# Fitting a Minibinder to a Bacterial DUF3224 Protein

How does a helical binder grip a surface that mixes greasy side chains with exposed backbone? This site on a bacterial DUF3224 domain-containing protein offers leucine, valine, methionine and proline along its strands, bordered by glycine-rich loops. Its nonpolar patches need covering, while any backbone that loses its water needs a new hydrogen-bond partner.

Target: MLGEMISEGKGKISALRVLPSEGMGPRMEVSFQGSGKLLGQEVTEVGTYISTLMPNGVLNGSGQGLVTTKSGEVATWTGTGVGRPTGRGMAASWRGSICYQTTSQSLSGLNKIAGIFEHEVDENGNTTEKLWEWK

Starting minibinder, 64 residues: MTIEEAKKPLQEYEERMSFFFEQALKKNKGSGGSPEIRENYKQFKQSVAKFQKKLDEAEEEEKN

Predicted structure:
């Protein structure tokens, strides 16, 4: 059951590095950074994921990142998902799962949440993210 | 999925990403950023070539 939205944000792809394909389709290490809200708190975020083109044309992704509140509290996350190319360049529509870890008191509710995300990338590398709790 | 069916998504992805690299080179023409973009583009083309080679090898094995 899909619960409340726990995060919403905007960002931009900040770096791209093509990796050895290891016999699979093209692989890319993609970094992004942005800002938004997480459990109602303003945060900044940096993240990095590896995107692999699969034979059926779907992108498989796996990544991790860090969010930081204005007061300096931090949470890390890991996530996996699938992306469907939607246009030229890096444009894609991603869906997946995300989990957090934190020792922050104000963010501690994240430690018991399994999250579902939407991540959209446009042709210019602008991103938007929305996250919900999977109850 | 057939070997031929796997070639189409690879070709389409190559076209999409080539557009990205070519636009990035245009934006950085005559600047210090072009070498990094060229290296990524080169690596991308190599990745496509490796996967294409695997598809070609699988196609040849299927004939034999």
């Amino acid at each position: 059951m899909l619960g409340e939205m726990i995060s919403e944000g905007k960002g931009k792809i900040s770096a791209l590095r093509v990796l050895p394909s290891e016999g699979m389709g093209p692989r890319m290490e993609v970094s992004f950074q942005g800002s938004g809200k997480l459990l109602g708190q303003e945060v900044t975020e940096v993240g990095t994921y590896i995107s692999t083109l699969m034979p059926n044309g779907v992108l498989n992704g796996s990544g991790q990142g860090l969010v930081t509140t204005k007061s300096g509290e931090v949470a890390t996350w890991t996530g996996t998902g699938v992306g469907r190319p939607t246009g030229r360049g890096m444009a894609a529509s991603w869906r997946g799962s995300i989990c957090y870890q934190t020792t922050s008191q104000s963010l501690s509710g994240l430690n018991k949440i399994a999250g579902i995300f939407e991540h959209e990338v446009d042709e210019n590398g602008n991103t938007t993210e929305k996250l919900w709790e999977w109850k | 999925m057939t070997i031929e069916e796997a070639k189409k998504p690879l070709q389409e992805y190559e076209e999409r990403m080539s557009f990205f690299f070519e636009q990035a080179l245009k934006k950085n023409k005559g600047s210090g950023g072009s070498p990094e973009i060229r290296e990524n583009y080169k690596q991308f083309k190599q990745s496509v070539a490796k996967f294409q080679k695997k598809l070609d090898e699988a196609e040849e094995e299927e004939k034999n």

Every structure and outcome here comes from computation, and none has been measured. Each candidate mutates the working design, the best binder so far. Residues belong to the binder unless marked as the target's.

## The helices across the target's strands

Problem: Would the binder bind better or worse after p.Pro9Ala, p.Leu10Val, p.Tyr13Phe and p.Phe21Met?

Solution: Far worse, by prediction. Originally, Pro9 meets target Asn56 and Gly57, Leu10 target Pro26, and Phe21 target Leu16, while Tyr13 covers target Pro26, Met28, Leu53 and Leu59. With helix 1 thus altered, no reliable binding arrangement emerges, and no single mutation can be blamed.

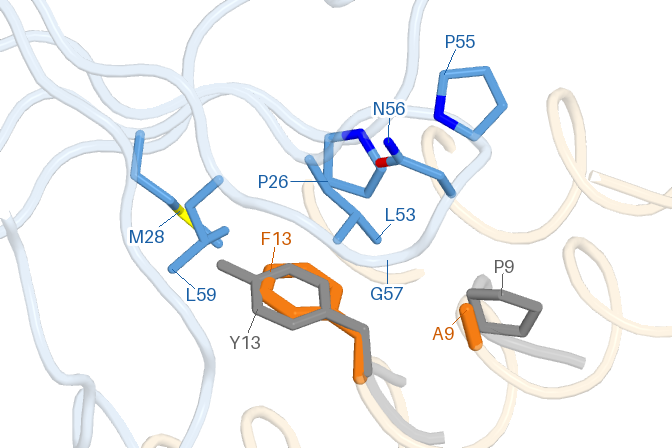
Mutations p.Tyr13Phe and p.Pro9Ala near target Pro26, Leu53 and Asn56, with old side chains gray, new ones orange and target residues blue. These views use one predicted model apiece and draw its polar contacts as dashes; the text follows the consensus of the predictions, so the two can differ.

Problem: Does p.Lys54Arg help or harm binding?

Solution: Neither, really, in the model. Lys54, on helix 2, hydrogen-bonds to the backbone of target Gly23. Arginine, also long and positive, keeps that bond and adds packing without evident benefit. Lysine stays.

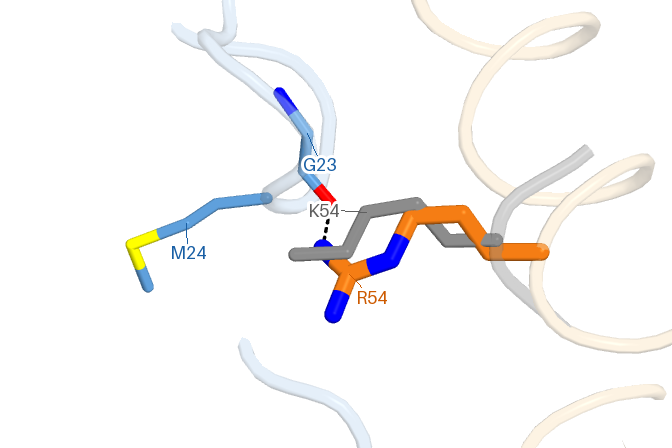
Mutation p.Lys54Arg beside target Gly23 and Met24.

Problem: Suppose p.Asn40Trp is introduced. What happens to binding?

Solution: Predicted binding decreases sharply. Asn40, on helix 2, hydrogen-bonds to the backbone of target Leu16 and Val18. The mutant cannot be placed confidently, perhaps because a bulky ring cannot replace an amide against this strand.

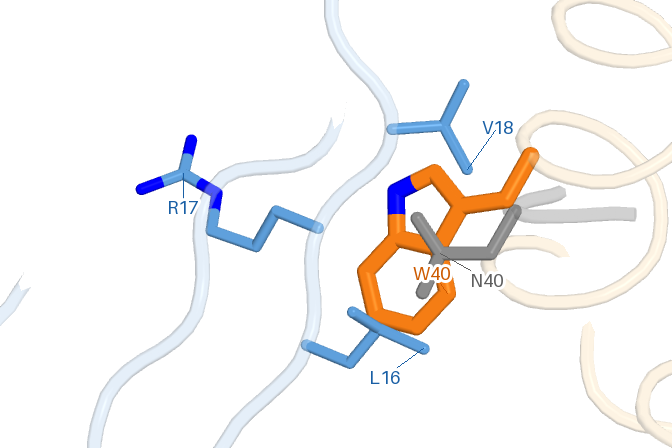
Mutation p.Asn40Trp beside target Leu16, Arg17 and Val18.

Problem: Would binding be better or worse after p.Leu10Asp, p.Tyr13Leu, p.Phe20Arg and p.Gln43Met?

Solution: Much worse, the model suggests, and the binder's position becomes uncertain. Previously, Leu10 and Tyr13 rest on target Pro26, Phe20 on target Gly89 and Met90, and Gln43 on target Val18. Charges at nonpolar contacts are plausible culprits, though none is tested alone.

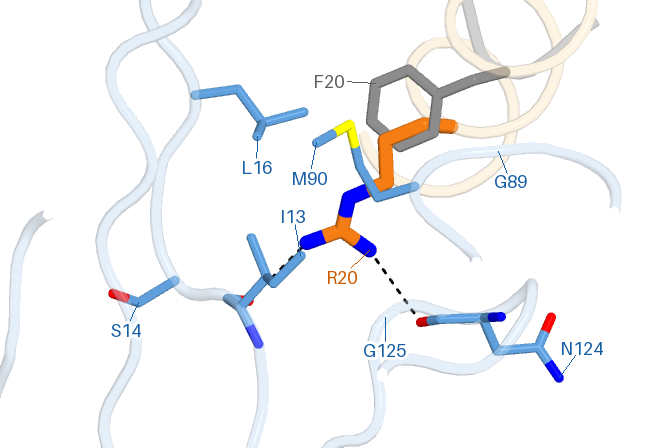
Mutation p.Phe20Arg near target Leu16, Gly89 and Met90.

Problem: Put plainly, does p.Lys54His help or harm?

Solution: Neither, as predicted here, so lysine remains. The shorter histidine only grazes target Gly23 and loses the backbone hydrogen bond, suggesting that this bond matters little.

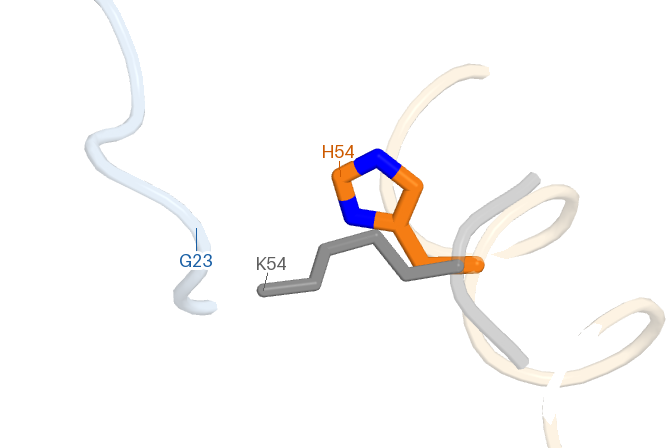
Mutation p.Lys54His beside target Gly23.

Problem: What happens to binding with p.Met17Leu, p.Phe19Tyr, p.Asn40Val and p.Ser47Tyr?

Solution: Computed binding drops steeply, leaving no trustworthy complex. In the working design, Met17 touches target Met28, Gly89 and Met90, Phe19 target Arg88, and Ser47 target Pro26. Valine cannot supply Asn40's side-chain hydrogen bonds, and tyrosine may crowd position 47, but these effects cannot be separated.

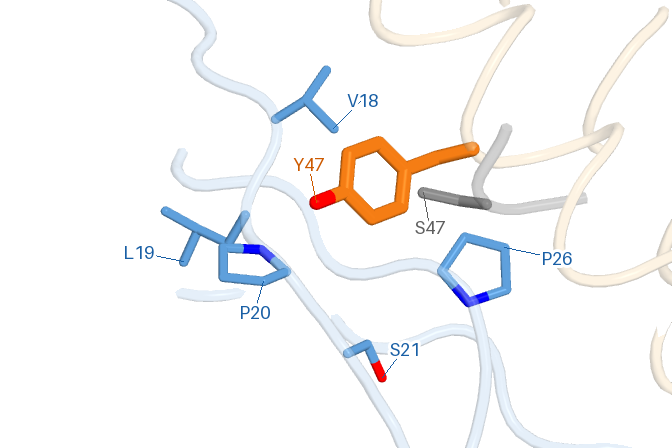
Mutation p.Ser47Tyr near target Val18, Ser21 and Pro26.

Problem: Would the binder fare better or worse with p.Ser47Pro?

Solution: Far worse in the prediction. Ser47 sits within helix 2 against target Pro26. Proline lacks the backbone hydrogen that a helix needs, so distortion may explain why no convincing fit appears.

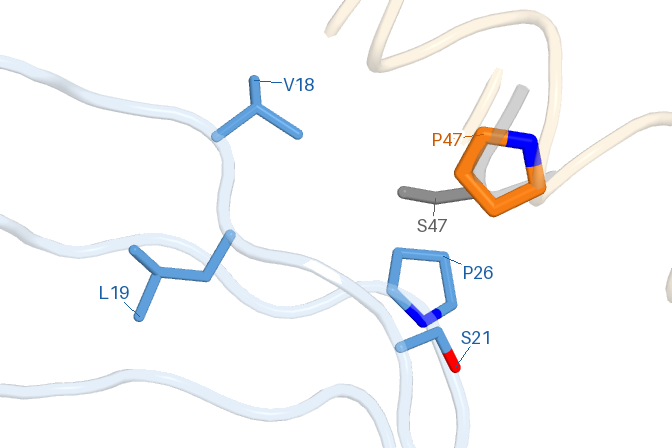
Mutation p.Ser47Pro near target Val18 and Pro26.

Problem: Do p.Phe19Asn, p.Asn40Phe, p.Gln43Trp and p.Ser47Asn together help or harm?

Solution: They greatly harm predicted binding. The original residues contact target Arg88, Leu16, Val18 and Pro26, whereas the new contacts cannot be assigned reliably. A ring at position 40 recalls the tryptophan candidate, although any of these mutations could contribute.

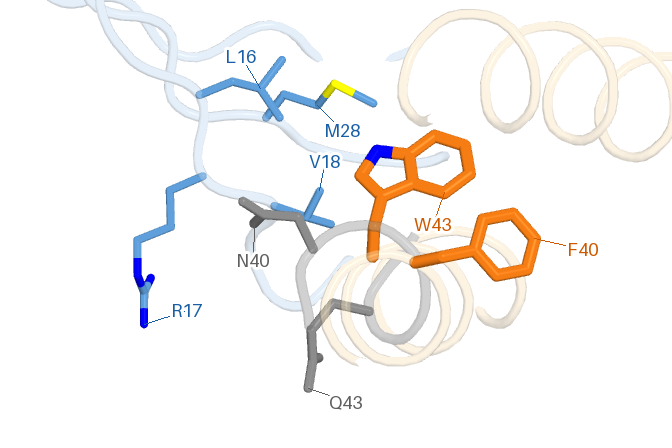
Mutations p.Asn40Phe and p.Gln43Trp, overlaid on the working design's pose, near target Leu16, Arg17 and Val18.

## The target's Gly89 loop and Val18 strand

Problem: Suppose p.Phe20Tyr goes in. What happens to binding?

Solution: Predicted binding increases, and this becomes the working design. On helix 1, Tyr20 keeps phenylalanine's packing against target Gly89 and Met90 and also reaches target Leu16. Bridging loop and strand apparently outweighs the loss of Asn40's hydrogen bond to target Leu16.

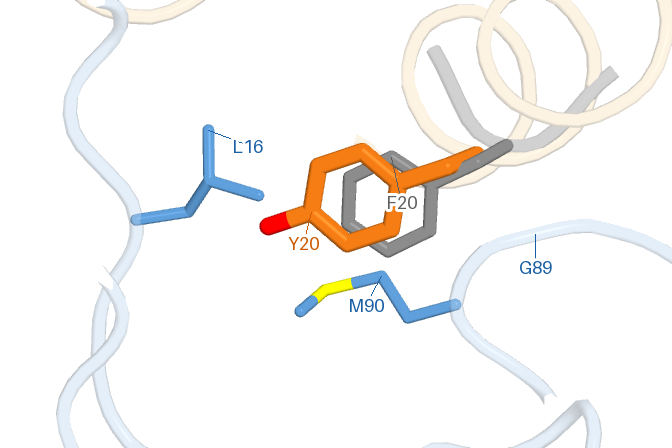
Mutation p.Phe20Tyr with target Leu16, Gly89 and Met90.

Problem: Would binding be better or worse after p.Phe19Trp?

Solution: Neither; it is expected to be similar, so Phe19 stays. The larger ring extends from target Arg88 to target Gly89 and Glu123. Met17 gains target Gly89 and Asn40 regains its bond to target Leu16, but Tyr20 loses that leucine, so the changes may cancel.

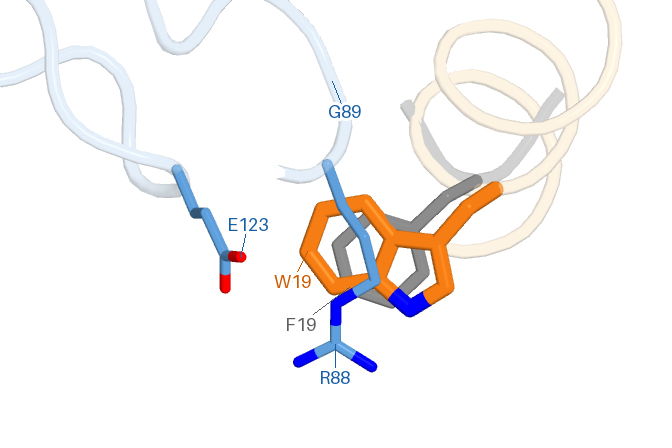
Mutation p.Phe19Trp with target Arg88, Gly89 and Glu123.

Problem: Does p.Asn40Gln help or harm binding?

Solution: It helps in the model and is carried forward. Glutamine keeps the packing and backbone hydrogen bond at target Val18 while adding contact with target Arg17. A longer amide seems to suit this strand, even though Arg16 loses its bond to target Gly87 and Met17 leaves target Met28.

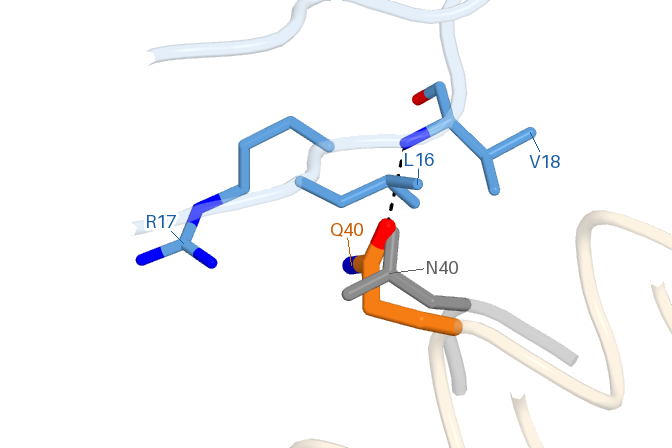
Mutation p.Asn40Gln with target Leu16, Arg17 and Val18.

Problem: With Gln40 in place, what happens after p.Phe19Trp?

Solution: Predicted binding stays put, as does the working design. Tryptophan again adds target Gly89 and Glu123 to its contact with target Arg88, and Met17 picks up target Met28 and Gly89. These contacts do not explain the unchanged result.

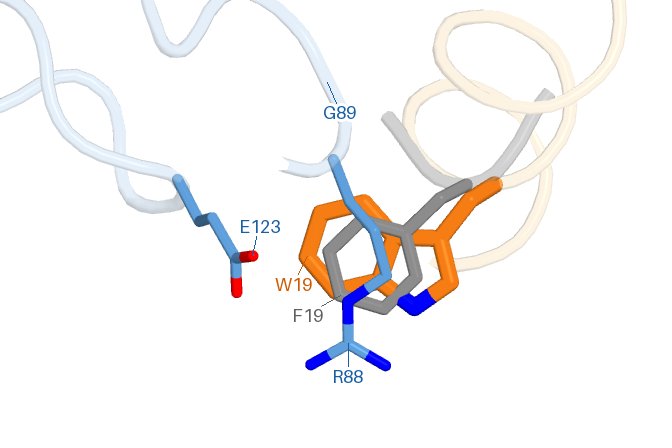
Mutation p.Phe19Trp beside target Arg88, Gly89 and Glu123.

## The target's Pro26 patch and flanking loops

Problem: Would the binder bind better or worse after p.Ile3Pro, p.Tyr41Phe, p.Gln43Leu and p.Phe51Tyr?

Solution: Better, by prediction, and all four enter the working design. Positions 3 and 41 make no lasting target contact before or after. Leu43 offers target Val18 a greasier partner than glutamine. Tyr51 keeps target Met24 and Gly25 but releases target Ser21, Gly23 and Pro26.

Elsewhere, Phe44 and Ser47 settle onto target Pro26, and Arg16 recovers its bond to target Gly87. Gln40 loses packing against target Val18, while Ser47 and Lys50 lose hydrogen bonds to target Ser21. Credit belongs to the combination.

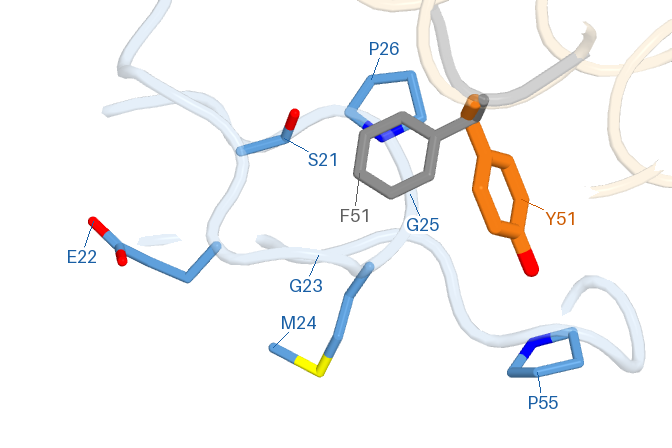
Mutation p.Phe51Tyr near target Met24, Gly25 and Pro26.

Problem: In this setting, does p.Phe19Trp help or harm?

Solution: Neither, according to the model, so phenylalanine remains. Tryptophan once more spreads beyond target Arg88 to target Gly89 and Glu123, suggesting that extra coverage here is worth little.

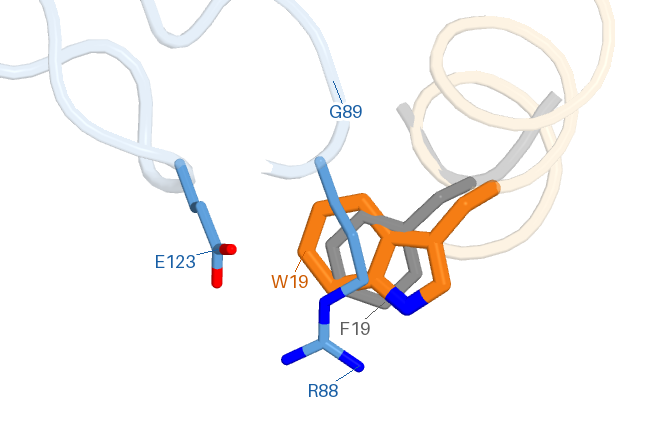
Mutation p.Phe19Trp near target Arg88, Gly89 and Glu123.

Problem: Suppose p.Phe44Tyr is introduced. What happens to binding?

Solution: Predicted binding decreases, so Phe44 stays. This helix 2 ring lies against target Pro26 and Met28, whereas tyrosine retains only the methionine. Tyr13 also loses target Leu59, Ser47 target Pro26, and Arg16 its bond to target Gly87. The hydroxyl probably suits this nonpolar patch poorly and shifts the binder.

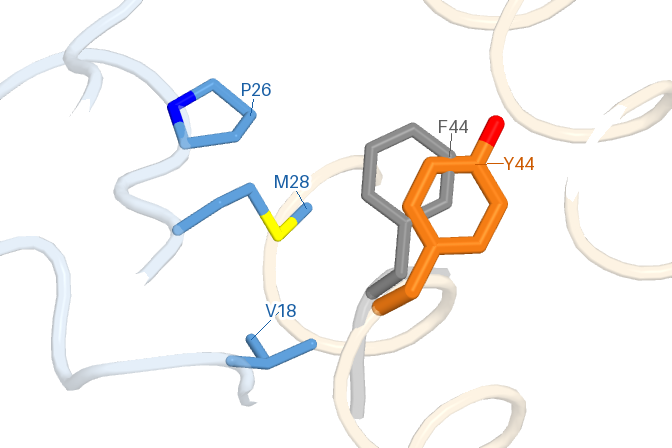
Mutation p.Phe44Tyr with target Val18, Pro26 and Met28.

Problem: Would binding be better or worse after p.Pro9Ala alone?

Solution: Neither; the prediction is similar, and proline is retained. Pro9 rests on target Asn56 and Gly57, while alanine merely brushes them and target Leu53 and Pro55. This hints that other mutations drive the first candidate's decline, although the background now differs.

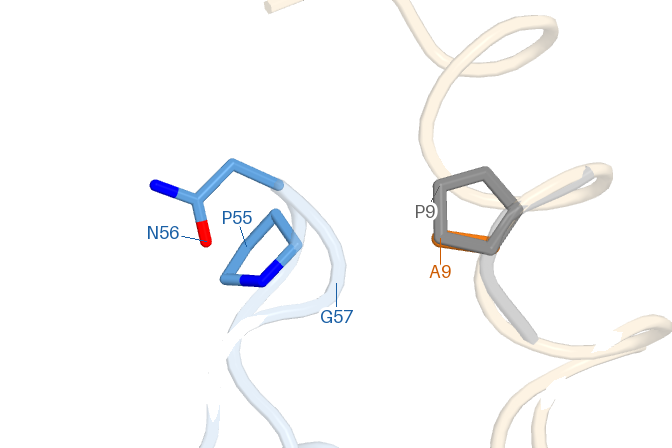
Mutation p.Pro9Ala beside target Pro55, Asn56 and Gly57.

Problem: Put plainly, does p.Arg16Asn help or harm?

Solution: Neither, really, as computed, so arginine stays on helix 1. Asparagine gives up packing against target Pro85 and Gly87 but still touches target Arg88. It also preserves the hydrogen bond to target Gly87's backbone and the backbone-to-backbone bond with target Gly89, which may be enough.

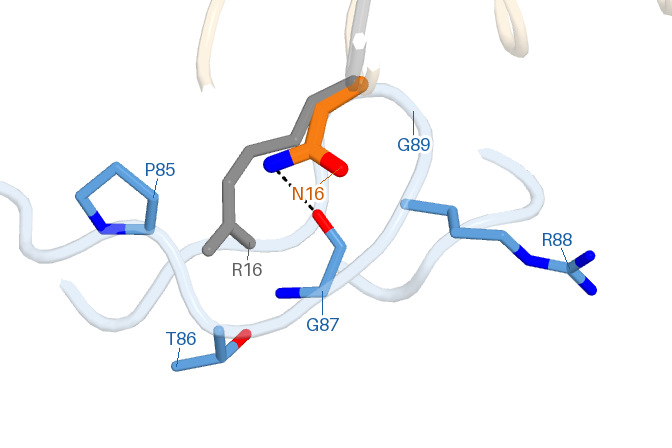
Mutation p.Arg16Asn with target Gly87, Arg88 and Gly89.

Problem: What happens to binding with p.Met1Pro, p.Tyr13Arg, p.Phe19Leu and p.Ser47Pro?

Solution: Modelled binding falls sharply, and no dependable placement remains. Beforehand, Met1 touches target Pro55 and Asn56, Tyr13 target Pro26, Leu53 and Leu59, Phe19 target Arg88, and Ser47 target Pro26. Proline at 47, damaging alone earlier, could suffice, and a charge at 13 may add strain.

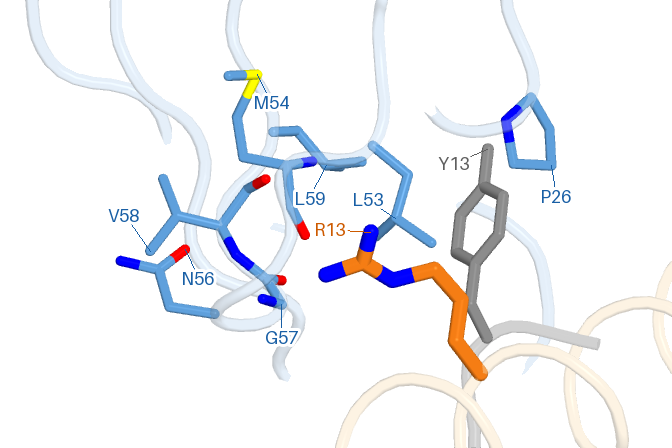
Mutation p.Tyr13Arg, overlaid on the working design's pose, near target Pro26, Leu53 and Leu59.

## The whole interface

The best design carries p.Ile3Pro, p.Phe20Tyr, p.Asn40Gln, p.Tyr41Phe, p.Gln43Leu and p.Phe51Tyr. It has a confidently modelled interface and is predicted to bind far better than the start.

Final sequence: MTPEEAKKPLQEYEERMSFYFEQALKKNKGSGGSPEIREQFKLFKQSVAKYQKKLDEAEEEEKN

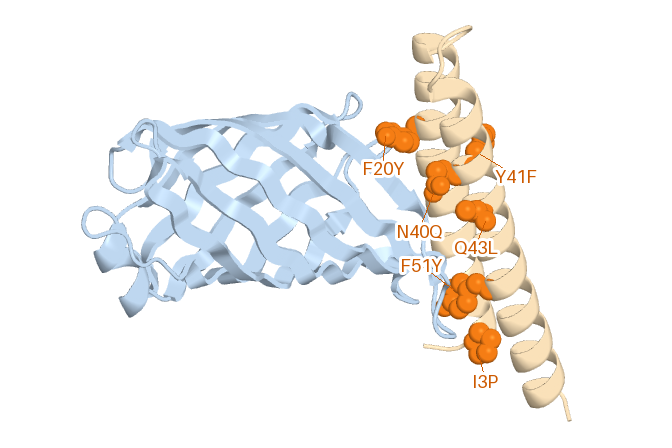
The final complex, with the target pale blue, the binder pale orange and side chains that differ from the start as orange spheres.

The predictions favor a nonpolar centre, with Phe44 against target Pro26 and Met28. Tyr13 covers target Pro26, Leu53 and Leu59 and seems worth keeping, though it changes only in groups. Alongside, they favor tyrosine at 20, spanning target Leu16 and Met90, and an amide at 40, preferably glutamine, for target Val18's backbone. Leu43 and Tyr51 are supported only as part of their combination.

Positions 9, 16, 19 and 54 tolerate the single mutations tried, without predicted gain. The predictions disfavor a bulky ring at 40, a ring hydroxyl at 44, and proline in place of the small serine at 47.